# Antibody Fv mutations against a DUF3992 domain-containing protein

The target is a DUF3992 domain-containing protein from Bacillales.

Target sequence: MANLGCCSSSSSVNDSVCATVSIVDATTLIPIWENTTNFMINGTILVENNGLTNAWDAGIIINGVVAPVITAAPGESHSITVNNLTSIEVQGSGTGTVNTPVKVSFSLNYNF

Starting Fv, numbered sequentially along each chain: VH: QVQLQESGPGLVKPSQTLSLTCSFSGFSITEIYGSDGWIRQPSGKGLEWLAYIFPADFTYYNPSLKSRLTISKDTSKNQVSLKITSVTAADTAVYFCARDGPYGFRYWGQGTLVTVSS VL: DIQMTQSTSSLSASVGDRVTITCRASQRIDKRLAWYQQKPGKAVKLLIYYADKLQSGVPSRFSGSGSGTDYTLTISSLQQEDFATYFCQQRLGLPPTFGQGTKLEIK

Predicted complex (target, then binder):
């Protein structure tokens, strides 16, 4: 079978994942994903804030950095591509008073 | 090896603009998993975070100083800069640049003293 | 803002002593806490992250513990180079706030 040749080049696998969460305050960090492997992972993260009137803003925390890399107001969607992605969390901000549905979609690129 | 070095004016007169520059070596400031920031320490006092900037130019400021602060970066020079307008004696401090992430400010400069005096 | 309190501003100790430094947050921070060492004329050094994880290159005599609002930094056998000021920092939200610091002095 010709598929058994010597292959020293890196290969990549792309996974696509989404999670829906509810933001209930401005302080709780909601874990979405964590890299528990030794592989280098790059990723693109999209946050969709499906909140309405009086909803929270939705911030994406990458790799345990205190400040969010992107923030989506109610009705907004934002995305970012990052190298060496190790974790994704969501945190509320702003002056919300109602539970806010937020969808986080992300594409992971594994390099072997 | 990652190294950060602050550069500042030393002495600034009240009401003027204080400008600081942090030079990175060993990494590009466009690396994704962290942010670059400024922290200050008045003599004999605690540490006060001032600002963050991310590779994609998102910025965050300490609300108590927000109207006076501007953080920026020059990726071609691998530098991050901070300006503080309308300075007073309360702005006298050692100013540090530092890189945040993962889970802590992992790299700091040695600090540069800025004195605001007539 | 989340307030961080280090109730002890200075401690006196001798080489070989076990030292514990405490830090309290004004609300639960769920181990989103770091410890730093500051010496005059030197860059600040991260010691402990996520409340209890030792940063690479930091001696094993340093350890962190705690949960919720109450956290501690422990030095199991104090060395000459450990005389410094130690700060905690909450990392749950903006602004990332520091404790006032605890200066560890030679007795």
């Amino acid at each position: 079978m010709a598929n058994l040749g010597c292959c020293s080049s890196s290969s990549s696998v792309n996974d696509s994942v989404c999670a829906t969460v509810s933001i209930v305050d401005a302080t709780t960090l909601i874990p979405i994903w964590e890299n528990t492997t030794n592989f280098m992972i790059n990723g693109t993260i999209l946050v969709e804030n499906n909140g309405l009137t009086n909803a929270w803003d939705a911030g994406i925390i990458i790799n345990g950095v205190v400040a969010p890399v992107i923030t989506a107001a109610p009705g907004e969607s934002h995305s970012i591509t990052v190298n060496n992605l190790t974790s994704i969390e969501v945190q509320g901000s702003g002056t919300g008073t109602v539970n806010t549905p937020v969808k986080v979609s992300f594409s992971l690129n594994y390099n072997f | 090896q990652v190294q950060l070095q602050e550069s500042g004016p030393g002495l600034v007169k009240p009401s003027q603009t204080l400008s600081l520059t942090c030079s990175f070596s060993g990494f590009s400031i466009t690396e994704i998993y962290g942010s670059d920031g400024w922290i200050r320490q008045p003599s004999g006092k605690g540490l006060e975070w001032l600002a963050y900037i991310f590779p994609a130019d998102f910025t965050y400021y300490n609300p108590s100083l927000k109207s006076r602060l501007t953080i920026s970066k020059d990726t071609s020079k691998n530098q991050v800069s901070l300006k503080i307008t309308s300075v007073t004696a309360a702005d006298t401090a050692v100013y540090f640049c530092a890189r945040d992430g993962p889970y802590g400010f992992r790299y700091w400069g040695q600090g540069t003293l800025v004195t605001v005096s007539s | 803002d989340i307030q961080m309190t280090q109730s002890t501003s200075s401690l006196s100790a001798s080489v070989g002593d076990r030292v514990t430094i405490t830090c309290r947050a004004s609300q639960r921070i769920d181990k989103r806490l770091a410890w730093y060492q500051q010496k005059p004329g030197k860059a600040v050094k991260l010691l402990i992250y996520y409340a209890d994880k030792l940063q690479s290159g930091v001696p094993s005599r340093f350890s962190g513990s705690g949960s919720g609002t109450d956290y501690t930094l422990t030095i199991s056998s104090l060395q000459q180079e450990d005389f410094a000021t130690y700060f905690c920092q909450q990392r749950l939200g903006l602004p990332p706030t520091f404790g006032q610091g605890t200066k560890l002095e030679i007795k």

The structures and binding effects described here, however plausible, are computed predictions and not measurements.

## Heavy Y103T

Heavy Y103, in CDR-H3, rests against target G64 and hydrogen-bonds to target S87. Placing Y103T in the starting design shifts predicted binding unfavorably. No reliable bound structure emerges, but threonine is probably too short to stand in for the ring and its hydroxyl. Tyrosine stays.

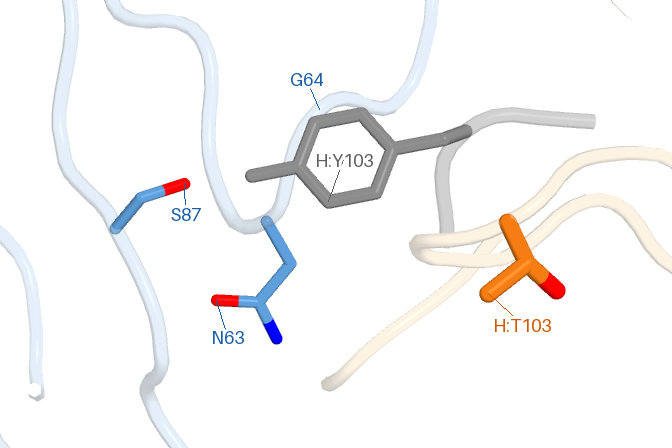
Heavy Y103T near target N63, G64 and S87, with the old side chain gray, the new one orange and target residues blue. Here and below, any dashes link polar atoms that lie close in one sampled model; a bond that most other predictions lack is treated as absent in the text.

## Heavy I32D

Heavy I32, in CDR-H1, only grazes target N83. With I32D, binding is expected to increase over the starting design. The aspartate hydrogen-bonds to target N84, and heavy D100 gains contact with target V65. A polar side chain seems to suit this asparagine-bearing loop better than a hydrophobic one. I32D is carried forward.

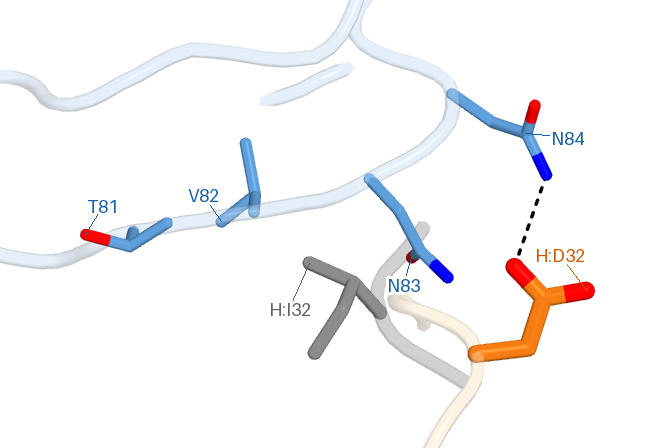
Heavy I32D beside target T81, V82, N83 and N84.

## Heavy P102N

Heavy P102, in CDR-H3, lightly brushes target N63 and T86. Versus the best design so far, P102N is predicted to bind about equally well. The asparagine makes a backbone-to-backbone hydrogen bond with target N63 and also bonds to T86. Heavy Y103 gains contacts with target G64 and E89, while light L94 loses target V66. The gains may only offset that loss and the cost of stripping water from polar groups. Proline stays.

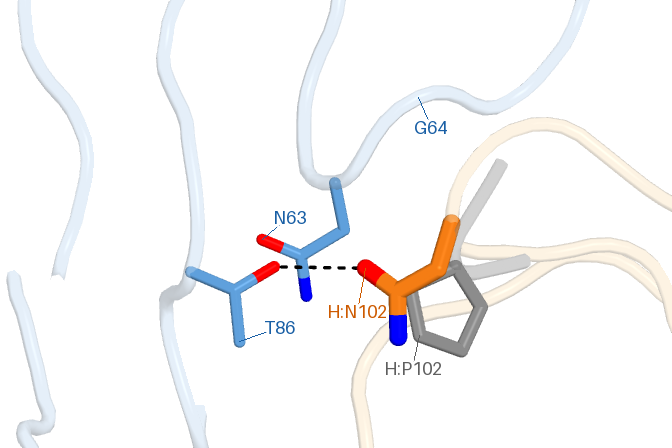
Heavy P102N with target N63, G64 and T86.

## Light R32K

Light R32, in CDR-L1, lies against target L29 and forms a salt bridge with target E89. Placed in the best design so far, R32K sharply weakens predicted binding and is set aside. The model finds no dependable pose. Since lysine keeps the charge, arginine's reach and flat guanidinium group probably matter.

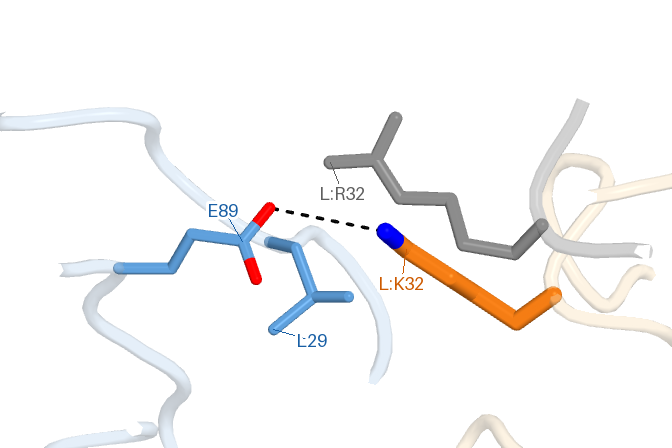
Light R32K near target L29 and E89.

## Heavy P102R

This candidate puts arginine at heavy 102, where proline skims target N63 and T86. Binding is expected to fall far below that of the best design so far, so the mutation is dropped. The bound arrangement is uncertain, but a long, charged side chain may not fit where the compact proline and asparagine do.

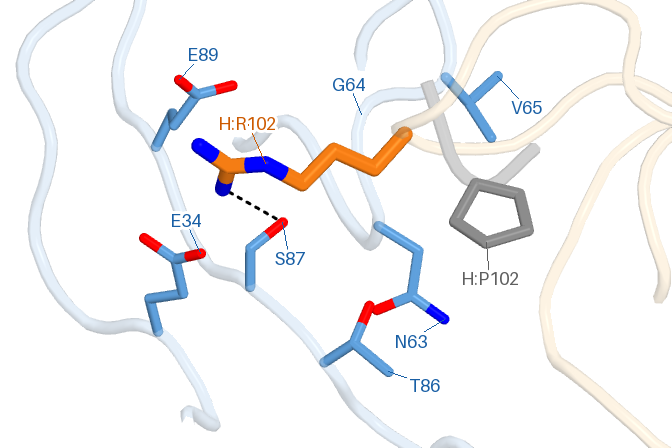
Heavy P102R among target residues including N63, T86 and E89.

## Heavy Y60L

Heavy Y60, in CDR-H2, sits against target A67 and P68 and hydrogen-bonds to the P68 backbone. Versus the best design so far, Y60L is predicted to be much the weaker binder. It has no trustworthy pose, though losing both the flat ring and the hydrogen-bond donor is a plausible cause. Tyrosine is retained.

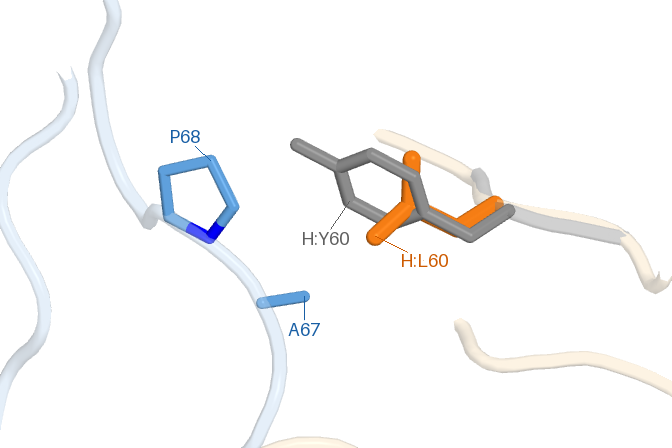
Heavy Y60L, overlaid on the earlier pose, with target A67 and P68.

## Heavy F58E

Heavy F58, in CDR-H2, makes only glancing contact with target V69. Introducing F58E shifts predicted binding strongly for the worse, and the complex cannot be modelled with confidence. A carboxylate may be poorly tolerated beside the hydrophobic target strand carrying V69 and I70. The mutation is not kept.

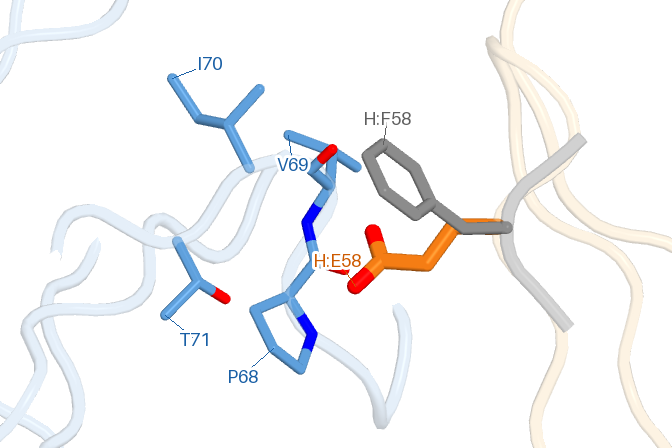
Heavy F58E, overlaid on the earlier pose, along target P68 to T71.

## Heavy A56N + heavy P102N

Heavy A56, in CDR-H2, has no consistent target contact, and heavy P102 just reaches target N63 and T86. With both mutations, binding is expected to increase greatly over the best design so far.

Heavy N56 meets target I80, and heavy N102 again bonds to target N63 and T86. Heavy Y103 adds a backbone bond with target G64 and both touches and hydrogen-bonds to E89, while light L94 loses target V66. Because P102N alone is neutral, the gain appears to need A56N, either by itself or in cooperation with P102N. Both are carried forward.

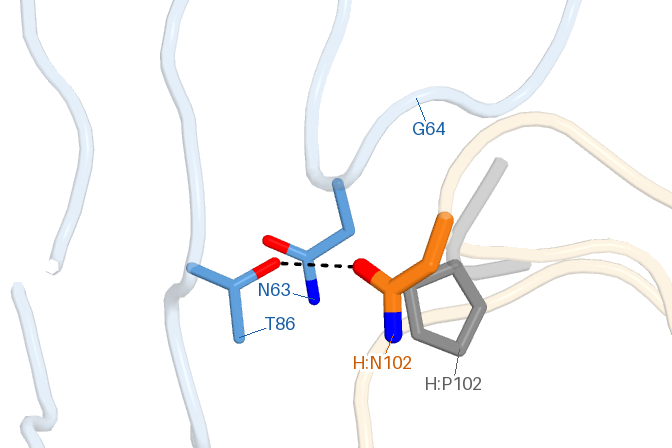
Heavy P102N beside target N63, G64 and T86.

## Light R91Q

Light R91, in CDR-L3, hydrogen-bonds to the backbone of target G64. Against the best design so far, R91Q is modelled as the weaker binder. Yet glutamine keeps that bond and touches target V66, and heavy F58 gains target I70. The contacts do not explain the decline. Arginine stays.

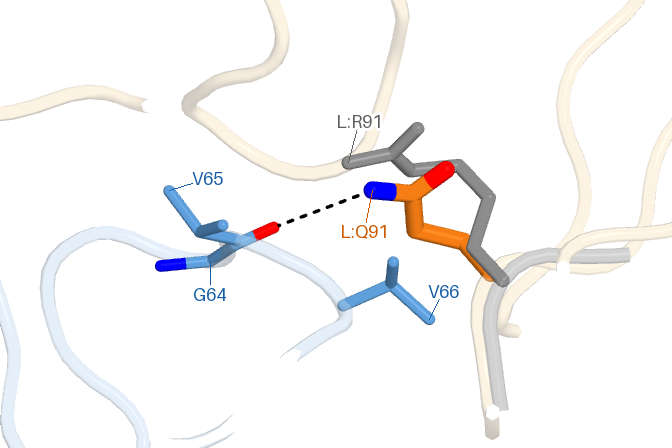
Light R91Q with target G64, V65 and V66.

## Heavy E31P + heavy D100I

Heavy E31, in CDR-H1, grazes target N83 and N84. Heavy D100, in CDR-H3, contacts target V65 and hydrogen-bonds to the V66 backbone. Together the mutations sharply lower predicted binding, leaving no reliable pose, and neither is kept. Proline may distort its loop, and isoleucine's side chain cannot hydrogen-bond, but their effects cannot be separated.

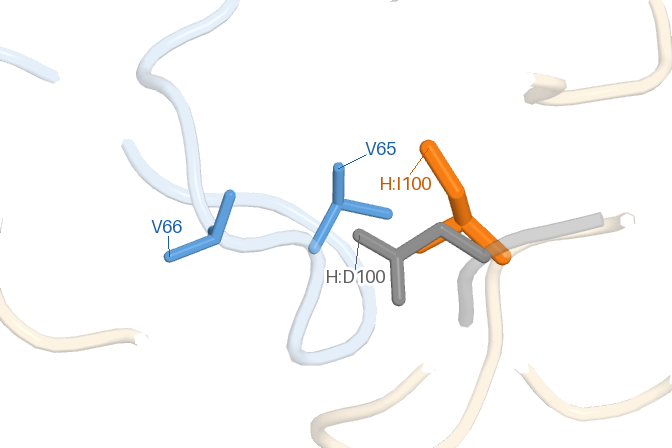
Heavy D100I, overlaid on the earlier pose, near target V65 and V66.

## Heavy Y52F + light L92K

Heavy Y52, in CDR-H2, contacts target V66 and A67. Light L92, in CDR-L3, lies against target T27 and L29 and has a backbone hydrogen bond to target Q91. With this pair, binding is expected to decrease relative to the best design so far. Heavy F52 retains only target V66, and light K92 only target T27. Either loss could be responsible, and both mutations are dropped.

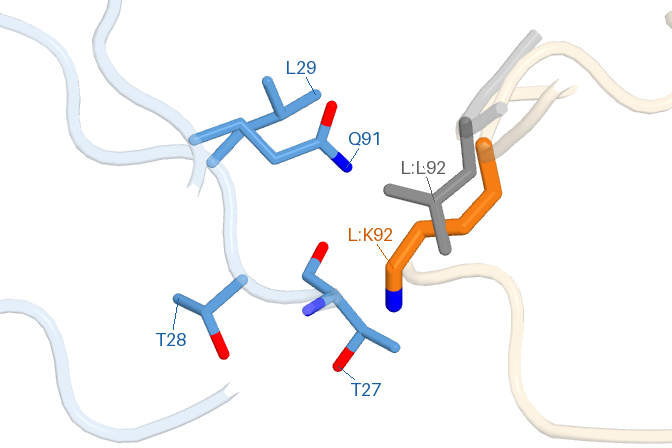
Light L92K near target T27, T28, L29 and Q91.

## Heavy E31Y

Here heavy E31, with its faint contacts to target N83 and N84, becomes tyrosine. The candidate is predicted to bind about as well as the best design so far. The tyrosine rests on target N83, heavy Y33 gains target I80, and light L94 regains target V66. The added packing brings no clear benefit, suggesting that this side chain contributes little. Glutamate stays.

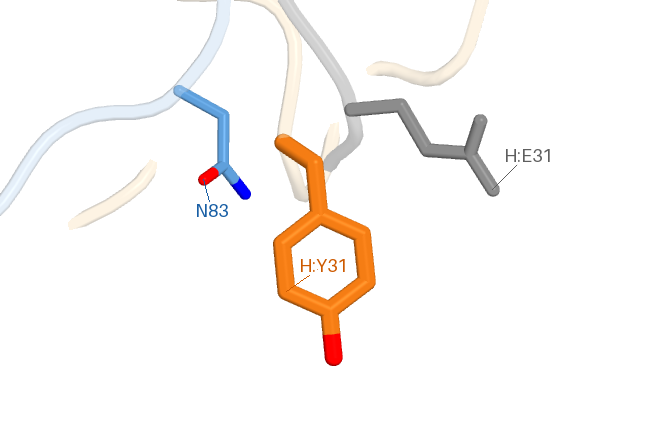
Heavy E31Y beside target N83.

## Heavy F58K

Heavy F58 still only brushes target V69. Placed in the best design so far, F58K shifts predicted binding favorably. Lysine settles against target V69, and light L94 recovers target V66. Its flexible hydrocarbon stem may fit the strand better than a rigid ring, and the contrast with glutamate suggests that length or the sign of the charge also matters. F58K is carried forward.

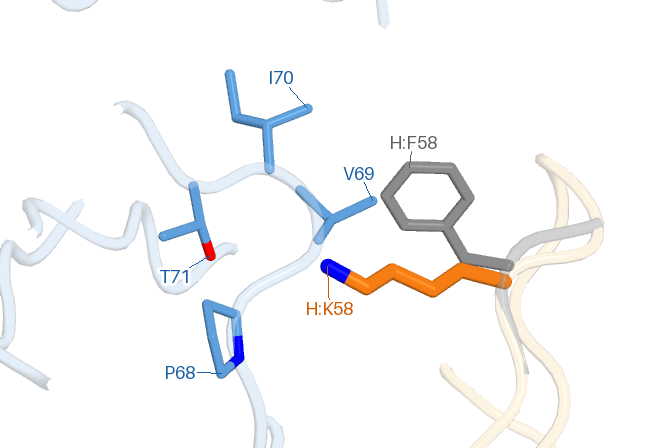
Heavy F58K along target P68, V69, I70 and T71.

## Light R32N + light L94V

Light R32 contacts target L29 and pairs with E89, while light L94, in CDR-L3, covers target V66 and A67. Once both are mutated, binding is expected to decrease greatly. Light N32 bonds to the target T27 backbone in place of its old contacts, and light V94 scarcely reaches target A67.

The Fv also shifts, separating heavy K58 from target V69, heavy N102 from target T86, and light L92 from target L29. Shortening these side chains may remove support for the whole pose, though neither can be singled out. Neither is kept.

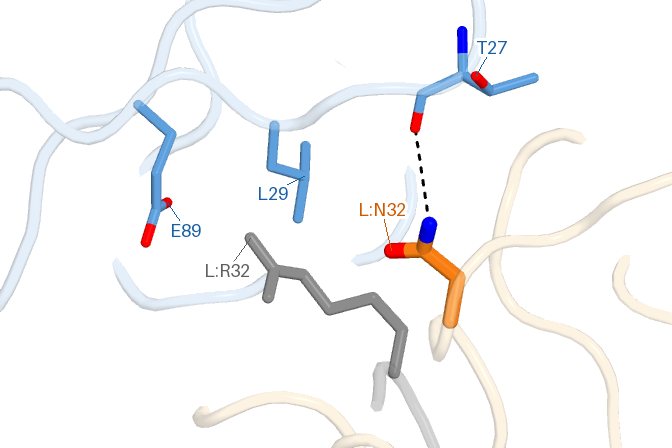
Light R32N with target T27, L29 and E89.

## Heavy Y103K

Heavy Y103 now lies against target G64 and E89 and hydrogen-bonds to both. Versus the best design so far, Y103K is predicted to be the weaker binder. Lysine merely grazes target N63, and heavy D100 loses its bond to target V66. As with threonine, the missing ring and hydroxyl are the likely cause, and no salt bridge to target E89 replaces them. Tyrosine stays.

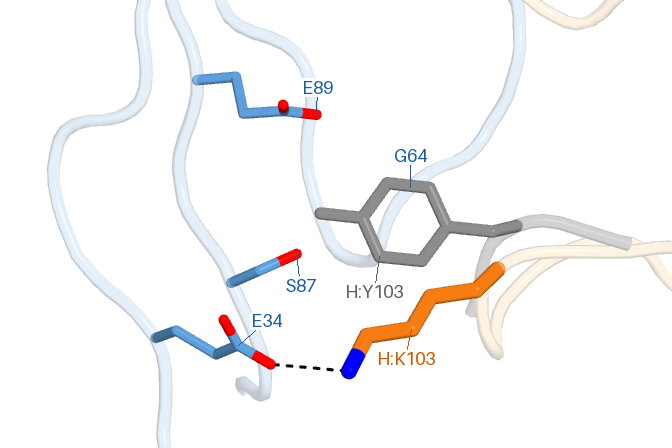
Heavy Y103K near target E34, G64, S87 and E89.

## Light R91H

Light R91 now touches target V66 as well as bonding to the G64 backbone. Introducing R91H shifts computed binding unfavorably. Histidine contacts target V65 and V66 but lacks the hydrogen bond. Heavy Y33 and N56 gain target I80, yet heavy Y33 loses target I62 and N83, and heavy N102 loses target T86. Since glutamine keeps the G64 bond and also falls short, arginine's charge or length may be what counts. Arginine is retained.

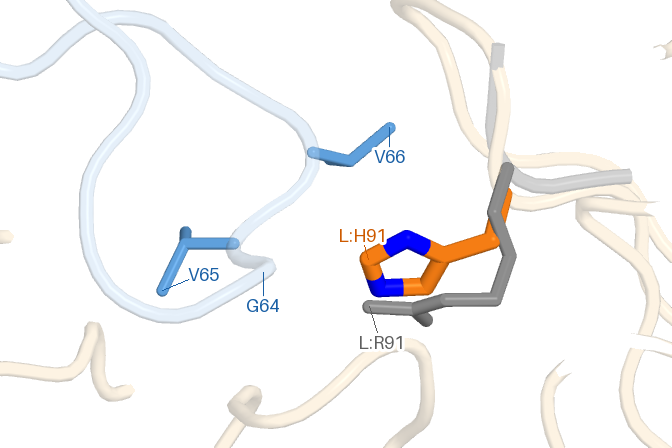
Light R91H beside target G64, V65 and V66.

## Heavy Y60H

Heavy Y60 contacts target A67 and bonds to the P68 backbone. With Y60H, binding is expected to stay level with the best design so far. Histidine preserves both interactions and also rests on target P68, while contacts elsewhere are both gained and lost. Set beside leucine, this suggests that the site needs a ring able to donate a hydrogen bond. Tyrosine stays.

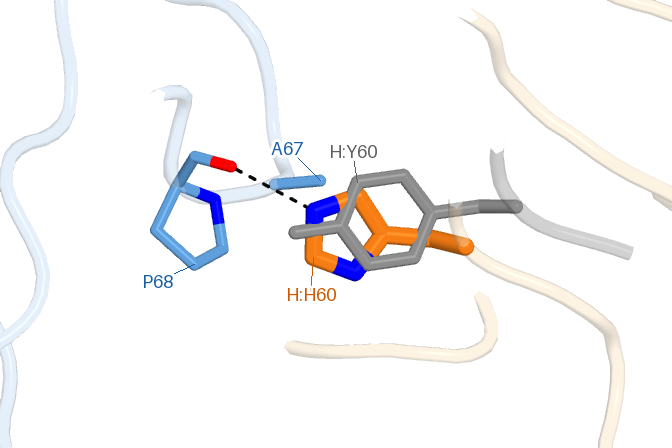
Heavy Y60H with target A67 and P68.

## Heavy I32D + A56N + F58K + P102N

The best design overall combines these heavy-chain mutations with the unchanged light chain. It is predicted to bind far better than the start, and its interface is modelled with confidence.

Final Fv: VH: QVQLQESGPGLVKPSQTLSLTCSFSGFSITEDYGSDGWIRQPSGKGLEWLAYIFPNDKTYYNPSLKSRLTISKDTSKNQVSLKITSVTAADTAVYFCARDGNYGFRYWGQGTLVTVSS VL: DIQMTQSTSSLSASVGDRVTITCRASQRIDKRLAWYQQKPGKAVKLLIYYADKLQSGVPSRFSGSGSGTDYTLTISSLQQEDFATYFCQQRLGLPPTFGQGTKLEIK

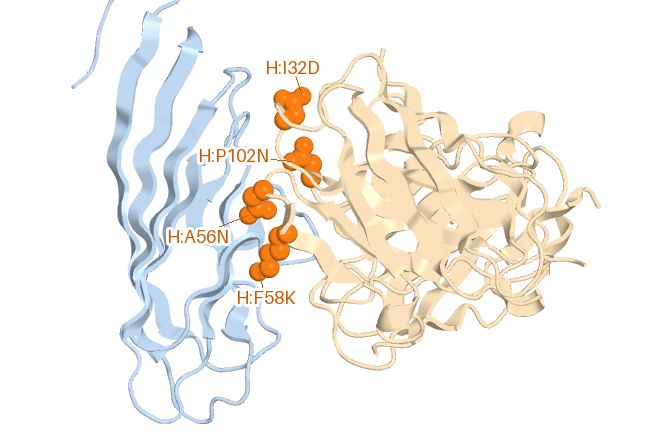
The final complex, with the target pale blue, the binder pale orange and side chains that differ from the start as orange spheres.

## What this target wants from a binder

The predictions favor covering target N63 to V69 with close packing and hydrogen bonds to its backbone. Heavy Y33, Y52, F54 and D100 and light L94 and P96 line this stretch. Along it, the preferred side chains are tyrosine at heavy 103, tyrosine or histidine at heavy 60, lysine at heavy 58 and arginine at light 91.

Around that core, the predictions favor aspartate at heavy 32 facing target N84, asparagines together at heavy 56 and 102, and arginine at light 32 facing target L29 and E89, with light L92 against target T27 and L29. Heavy 31 accepts glutamate or tyrosine.

They argue against glutamate at heavy 58, arginine at heavy 102, removing the ring at heavy 60 or 103, and replacing light R32 or R91. At light 32, even the charge-preserving lysine carries a large predicted cost.